# Tuning a minibinder against a HicB family protein

The target is a HicB family protein from Selenomonas, possibly a single domain of it: MSERYFYPMLIEHTPDGQGYTGRLLDLRINVEGKSLAELMDNSHKALDKFFDDGLTPKIKGTDPAEITPPKGQSIIVVEFDRIAYKMKHDKATVTKAVTMPAWMSNIAKEKRINCSQLLQRALLDVFEKD

The starting design is a 67-residue minibinder: GLRYYRYALLIQPDPDSGLYPIRVYVFRYDADDDDDDDPDGRYSYYPYPLSRLPNLATIAELIRRVR

Predicted starting complex, target first:
């Protein structure tokens, strides 16, 4: 199940030509940047702030194929990755007891495998699948 | 630990391309990089010529190619 959400932003140069302004259409948020990199970084931060409750986004982004940008404007589609948001902002941990064959546990111990980290990677892979 | 990337796509006209009037740049950011001194150095980009504006399915596919 995908936890990635996409929000189109109409962008244009500032009037003085020294930077960019962007409007996240579905959220009605304005952002600015002195470069495209700064604009995109500020857009990701704006999405993180807007969806700061950690819940599934209630506002969905408009499909960019349905948008005809005005002359002189371009589209940036900005991703909100809910898993990335949780990894950054939700540090709570829990312990899960798991069962495995004894031989498997012994070999993992001999190889100094971090089973917790391995399980987290496997779960993240599952989260990325539909 | 675990690395996580964030993505943005710039969609631009490319009138000189002929059959592919749209150019999409997929930008990939390292979400775990705390180096604020060089924001331009925090990402890579990947160009894709297209014949039309991408829909959400195309956007997801382009991201999958650069993950």
């Amino acid at each position: 199940m995908s936890e990635r959400y996409f929000y189109p932003m109409l962008i244009e140069h500032t009037p003085d030509g020294q930077g960019y302004t962007g409007r996240l259409l579905d959220l009605r948020i304005n952002v600015e940047g002195k470069s495209l990199a700064e604009l995109m970084d500020n857009s990701h931060k704006a999405l993180d702030k807007f969806f700061d409750d950690g819940l599934t986004p209630k506002i969905k982004g408009t499909d960019p194929a349905e948008i005809t940008p005005p002359k002189g404007q371009s589209i940036i589609v900005v991703e909100f990755d809910r898993i990335a948001y949780k990894m950054k902002h939700d540090k709570a941990t829990v312990t899960k007891a798991v069962t495995m064959p004894a031989w498997m546990s012994n070999i993992a111990k001999e190889k100094r495998i971090n089973c917790s980290q391995l399980l987290q990677r496997a779960l993240l892979d599952v989260f990325e699948k539909d | 630990g675990l690395r996580y990337y964030r993505y943005a796509l710039l969609i631009q006209p490319d009138p000189d391309s002929g059959l592919y009037p749209i150019r999409v740049y997929v930008f990939r950011y390292d979400a775990d990089d705390d180096d604020d001194d060089d924001p331009d150095g925090r990402y890579s980009y990947y160009p894709y010529p297209l014949s039309r504006l991408p829909n959400l399915a195309t956007i997801a596919e382009l991201i999958r190619r650069v993950r």

The site centres on target strand I75–E79, which pairs with the binder's first strand through backbone hydrogen bonds. Binder strands also cover a target helix bearing A37, M40, H44 and D48, while the binder's helix rests on target F6 and P64.

Every structure and binding verdict here comes from computation, not experiment. Each trial is compared with the baseline, the best design so far.

## Trial 1: R6→F

R6→F leaves predicted binding about the same, and the baseline stands. In the binder's first strand, R6 lies against target H44 and forms a salt bridge with D48. Phenylalanine gives up that bridge but keeps H44 and adds target M40, V78 and E79. Broader packing plausibly offsets the lost charge pairing.

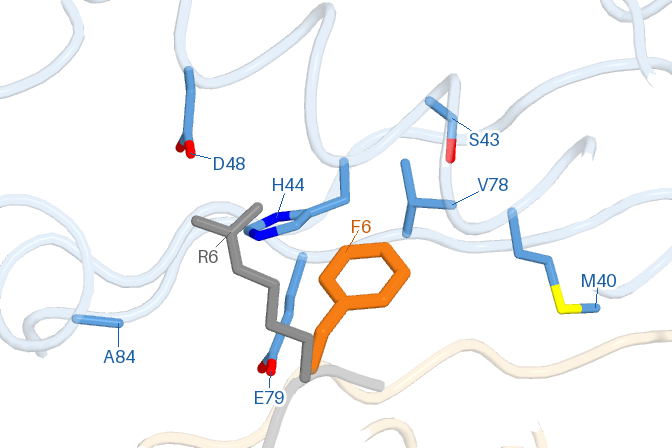
R6→F, with the old side chain gray, the new one orange and target residues blue, including M40, H44, D48, V78 and E79. Only one of the repeated predictions is pictured each time, with dashes for its possible hydrogen bonds; only those that persist from model to model count as bonds in the text.

## Trial 2: N55→S

With N55→S, the design comes out level in the prediction, so N55 stays. This binder loop residue only grazes target D63 and A65, and serine grazes just D63. Elsewhere, binder R3 gains a salt bridge to target D81 but also nears the like-charged target R4. Exchanging small polar residues at this edge seems to matter little.

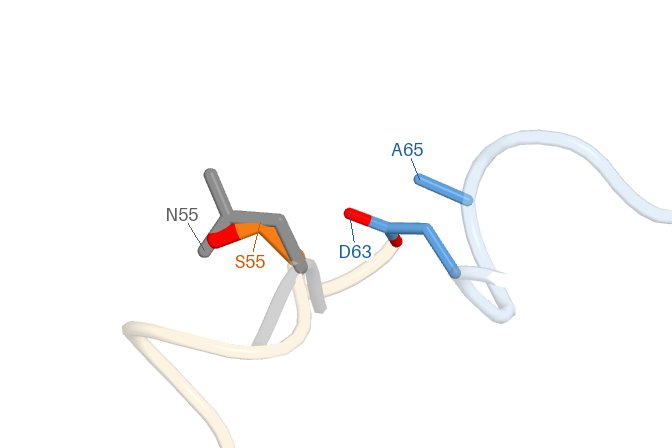
N55→S beside target D63 and A65.

## Trial 3: L2→H + L56→D

L2→H + L56→D makes no clear difference to predicted binding and is not kept. Binder loop position 2 skims the target with either side chain. In the binder's helix, L56 meets target F6, D63 and P64; aspartate retains F6 but sets a negative charge beside D63. Binder R67 also loses its salt bridge to target E128. These changes look unfavorable, so the contacts do not explain the even result.

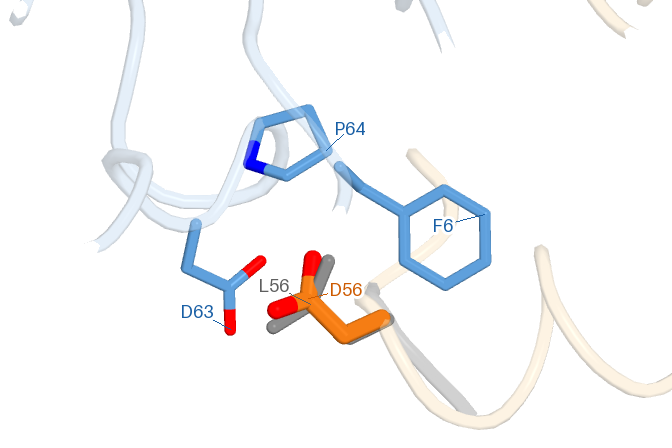
L56→D with target F6, D63 and P64.

## Trial 4: A8→Y + Q12→N

The A8→Y + Q12→N variant is a far poorer predicted binder and is dropped. Both positions lie in the binder's first strand, where A8 sits against target M40 and Q12 has no lasting contact. The variant cannot be placed reliably on the target. Tyrosine may be too bulky beside the paired strands, though its effect cannot be separated from the asparagine's.

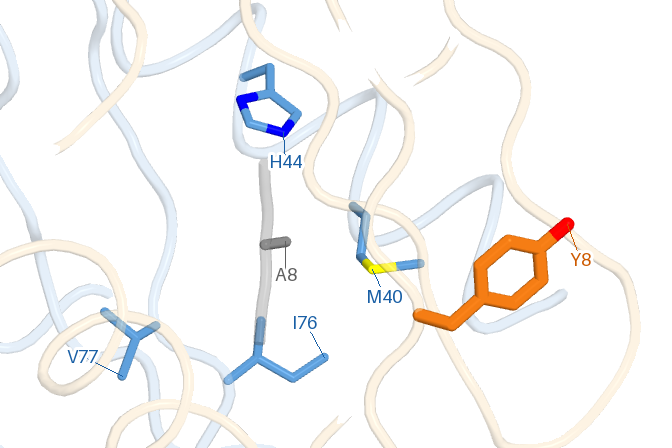
A8→Y overlaid on the baseline's pose, with target M40, H44, I76 and V77.

## Trial 5: Q12→I

Predicted binding is essentially unchanged by Q12→I, and the baseline keeps its glutamine. Neither side chain engages the target consistently. Isoleucine generally suits strands, but its hydrophobic surface apparently finds no partner here.

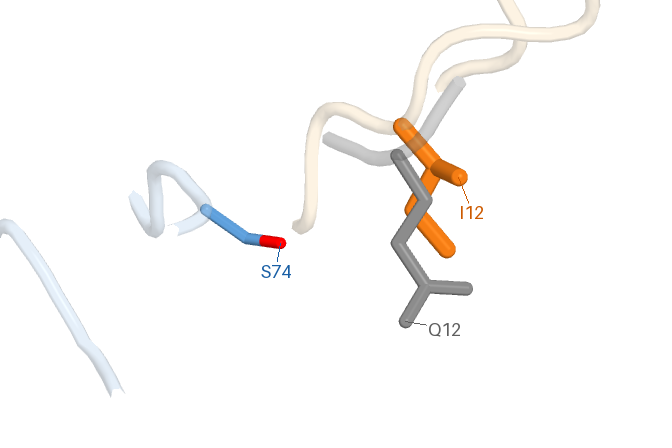
Q12→I near target S74.

## Trial 6: A8→S + R65→L

A8→S + R65→L roughly ties with the baseline in the prediction and is not carried forward. Serine preserves the contact with target M40 and adds a hydrogen bond to target H44. Position 65, in the binder's helix, has no stable target contact before or after. A small polar residue thus seems to fit at position 8, although the new bond brings no evident gain in this pair.

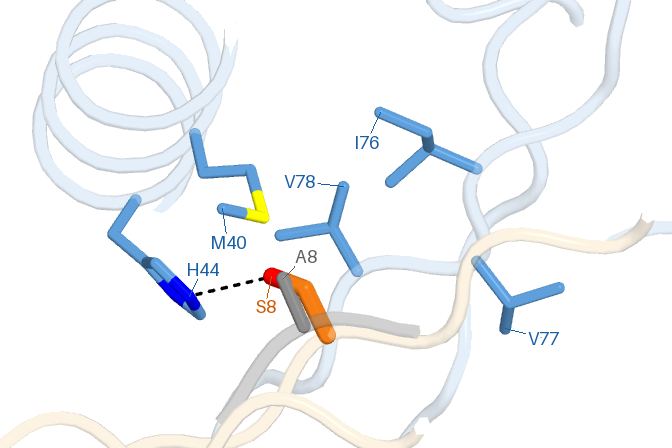
A8→S among target M40, H44 and I76–V78.

## Trial 7: Y5→M + A8→R

Y5→M + A8→R is predicted to weaken binding greatly, leaving the baseline in place. Binder Y5, also in the first strand, only brushes target E79, and the variant yields no trustworthy pose. Arginine puts a long, charged side chain where a methyl group met target M40. Crowding at position 8 would fit the tyrosine, serine and arginine results, but each came with a second substitution.

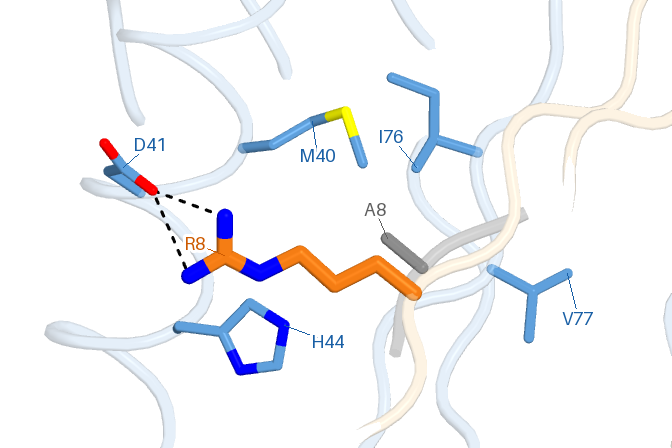
A8→R with target M40, D41, H44, I76 and V77.

## Trial 8: L53→E + N55→W

L53→E + N55→W comes out far behind in the prediction and is discarded. In the loop before the binder's helix, L53 rests on target A65, while N55 sits at the fringe. The variant's contacts are too uncertain to read. Glutamate may place a charge on a nonpolar surface, or tryptophan may overfill the space; either could be responsible.

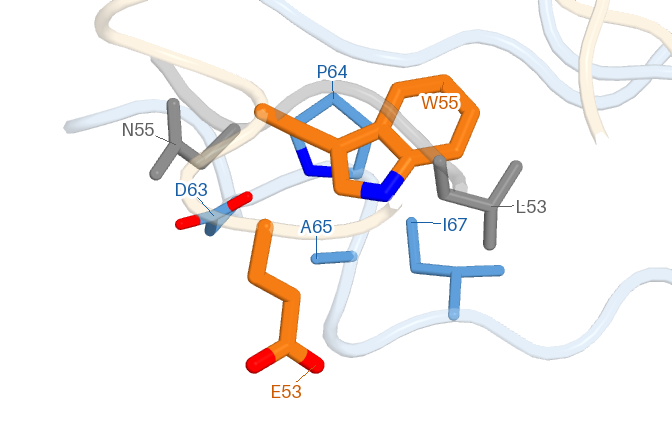
L53→E + N55→W beside target D63, P64, A65 and I67.

## Trial 9: Y7→D + D40→Y

Y7→D + D40→Y gives a much poorer predicted binder, and neither substitution is kept. Binder Y7 lies against target E79 and pairs with its backbone, while binder loop residue D40 touches target A37. No dependable pose emerges for the variant. Aspartate is a poor strand former and could repel E79, though the larger residue at binder position 40 may also contribute.

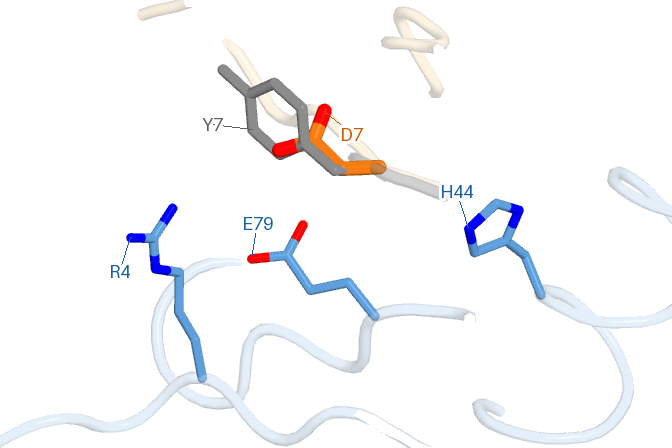
Y7→D with target R4, H44 and E79.

## Trial 10: V26→S

V26→S is predicted to strengthen binding, and this variant becomes the baseline. Position 26, in the binder's second strand, makes no sustained target contact as valine or serine. The differences appear elsewhere: binder R6 gains target A84, binder P13 gains target S74, and binder Y25 gains target M40, while binder Y43 leaves target A37. The effect is presumably indirect, perhaps a shift in how the sheet settles. Similar P13 and Y25 contacts arise in trial 1 without benefit, so they are an incomplete explanation.

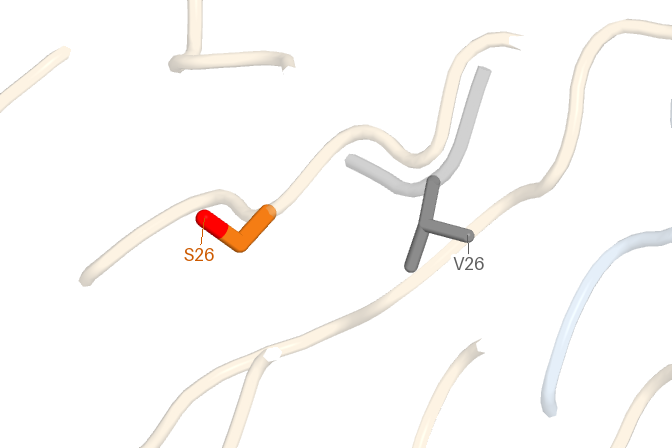
V26→S, with the earlier binder overlaid on the variant's pose and no target residue near enough to draw.

## Trial 11: R6→Q + L56→V

R6→Q + L56→V leaves the prediction about even, so the baseline still carries only V26→S. Glutamine keeps target H44 but loses A84 and the D48 salt bridge. Valine trades target P64 for F6, which L56 does not pack against in this baseline, and retains the contact and backbone hydrogen bond with D63. Binder A31 and D32 also lose links to target M87 and K91, respectively. A loss at one substituted position may be masking a gain at the other.

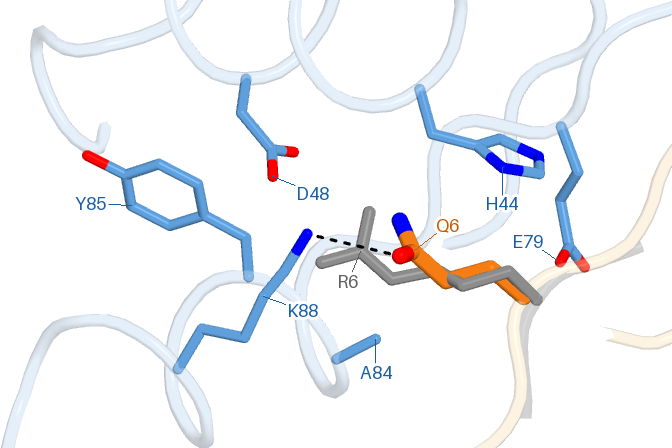
R6→Q with nearby target residues, including H44, D48 and A84.

## Trial 12: R3→K + L56→V

R3→K + L56→V makes a better predicted binder, and both substitutions join V26→S in the baseline. At the start of the first strand, lysine preserves the positive charge and, like arginine, only skims target M87. Valine again exchanges target P64 for F6. Binder L53 gains target I67, while binder D32 loses its salt bridge to target K91. A compact hydrophobic side chain against the F6 ring is a plausible source of the gain, but neither substitution is tested alone.

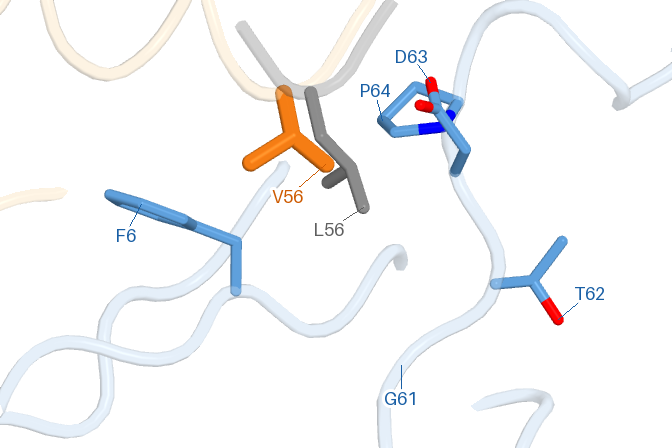
L56→V with target F6 and G61–P64.

## Trial 13: L2→F

L2→F falls far behind the baseline in the prediction and is not adopted. Binder L2 now nestles against target M87, Q120 and R121. Phenylalanine keeps these and adds L124, but binder R6 loses target A84, binder Y7 loses its packing with target E79, and binder A31 loses a backbone hydrogen bond to target K91. The larger ring may fit locally at the cost of displacing the surrounding interface.

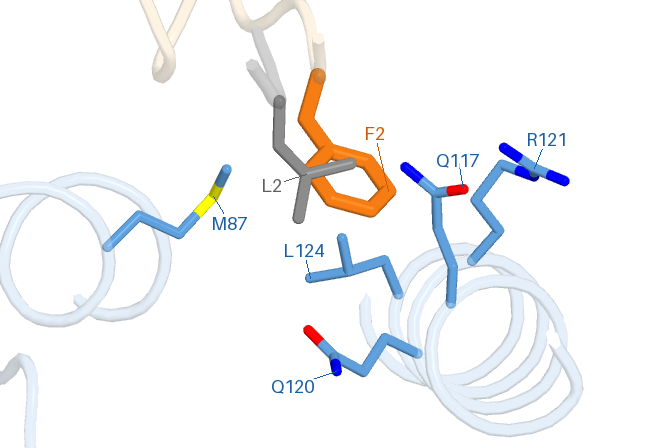
L2→F among target M87, Q117, Q120, R121 and L124.

## Trial 14: R6→Q

On its own, R6→Q is predicted to weaken binding sharply, so R6 remains. Glutamine again holds target H44 while giving up A84 and the D48 salt bridge. Binder L2 also loses target Q120, and binder V56 and A60 come off target F6. Glutamine apparently removes the charge without the compensating packing that phenylalanine offers in trial 1. This supports the idea that L56→V hides a cost in trial 11, although the backgrounds differ.

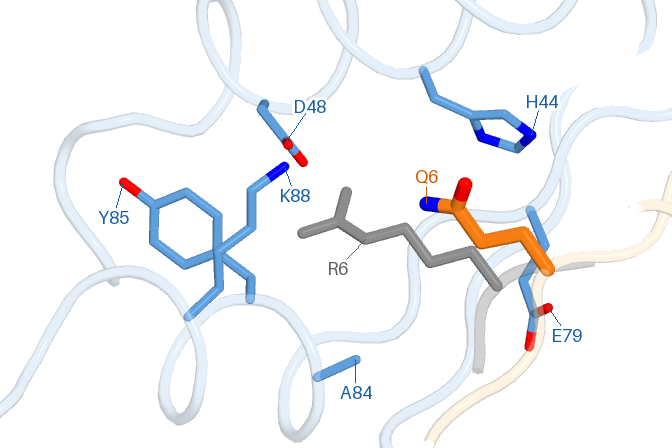
R6→Q beside target H44, D48, E79, A84, Y85 and K88.

## Trial 15: L2→F + A31→V

With L2→F + A31→V, the design is a far poorer predicted binder, and the baseline holds. Binder loop residue A31 touches target M87 and makes a backbone hydrogen bond to K91. The variant's placement is unresolved. Both substitutions add bulk near target M87, but L2→F alone already causes a large predicted loss, so valine's role is unknown.

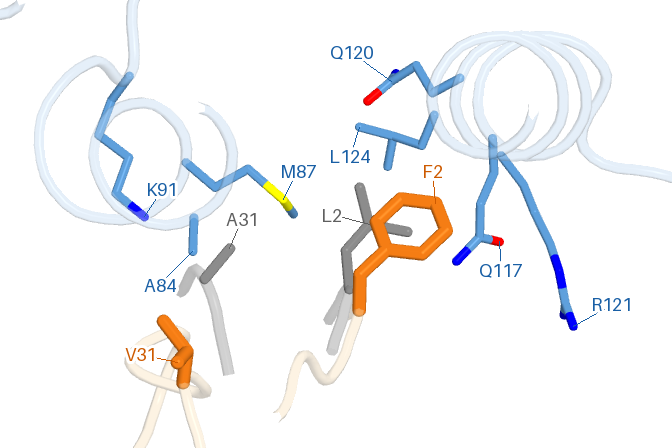
L2→F + A31→V with target residues including M87, K91, Q120 and R121.

## Trial 16: L2→K

L2→K is predicted to weaken binding severely and is set aside. No reliable pose shows what replaces leucine's packing with target M87, Q120 and R121. Lysine is less hydrophobic and could be repelled by R121. Together with the phenylalanine result, this suggests a preference for a medium-sized aliphatic residue. Histidine is tolerated in trial 3, but in a design where position 2 hardly engages the target.

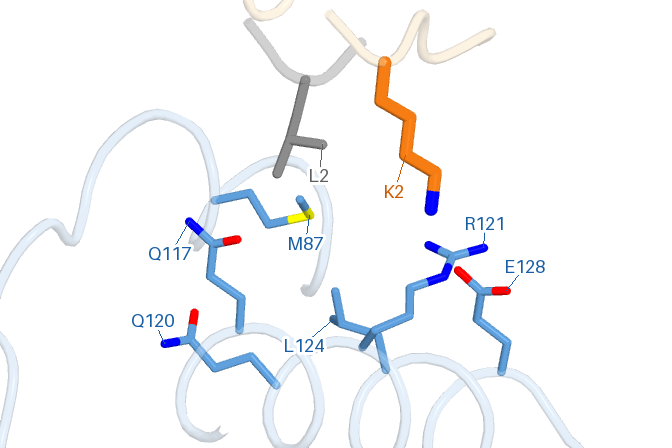
L2→K with target M87, Q117, Q120, R121, L124 and E128.

## The final design

The best design carries R3→K + V26→S + L56→V. It is a better predicted binder than the start, and its interface is modelled with confidence.

Its sequence is: GLKYYRYALLIQPDPDSGLYPIRVYSFRYDADDDDDDDPDGRYSYYPYPLSRLPNVATIAELIRRVR

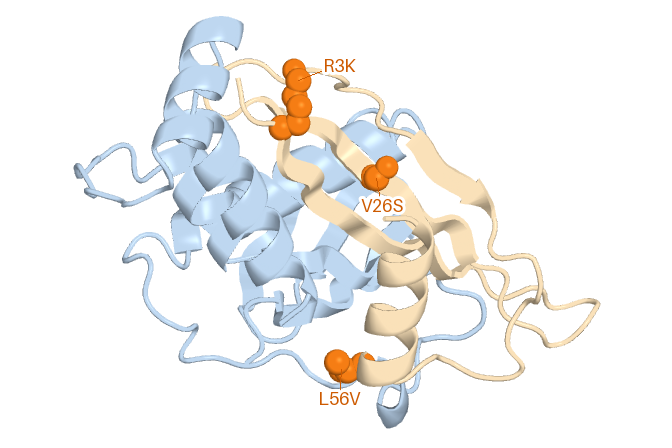
The final complex, with the target pale blue, the binder pale orange and the side chains from R3→K + V26→S + L56→V as orange spheres.

## What this target wants

The predictions favor a binder strand whose Y7, L9 and I11 pair with the backbone of target E79, V77 and I75. Alongside it, aromatic binder residues Y25 and F27 cover target M40. Serine is preferred to valine between them, apparently for indirect reasons. Binder position 8 seems to need a small residue, alanine or serine. Position 6 suits an arginine that reaches target D48, with phenylalanine a comparable option in the starting design.

The predictions also favor hydrophobic flanks. Binder V56, I59, A60 and I63 gather around target F6, binder L53 lies on target P64, I67, P69 and I75, and binder L2 fits against target M87, Q120 and R121.

In the final background, they argue against phenylalanine or lysine at binder position 2 and glutamine at position 6. On the less direct evidence of paired substitutions, they also discourage large residues at position 8, Y7→D + D40→Y, and L53→E + N55→W.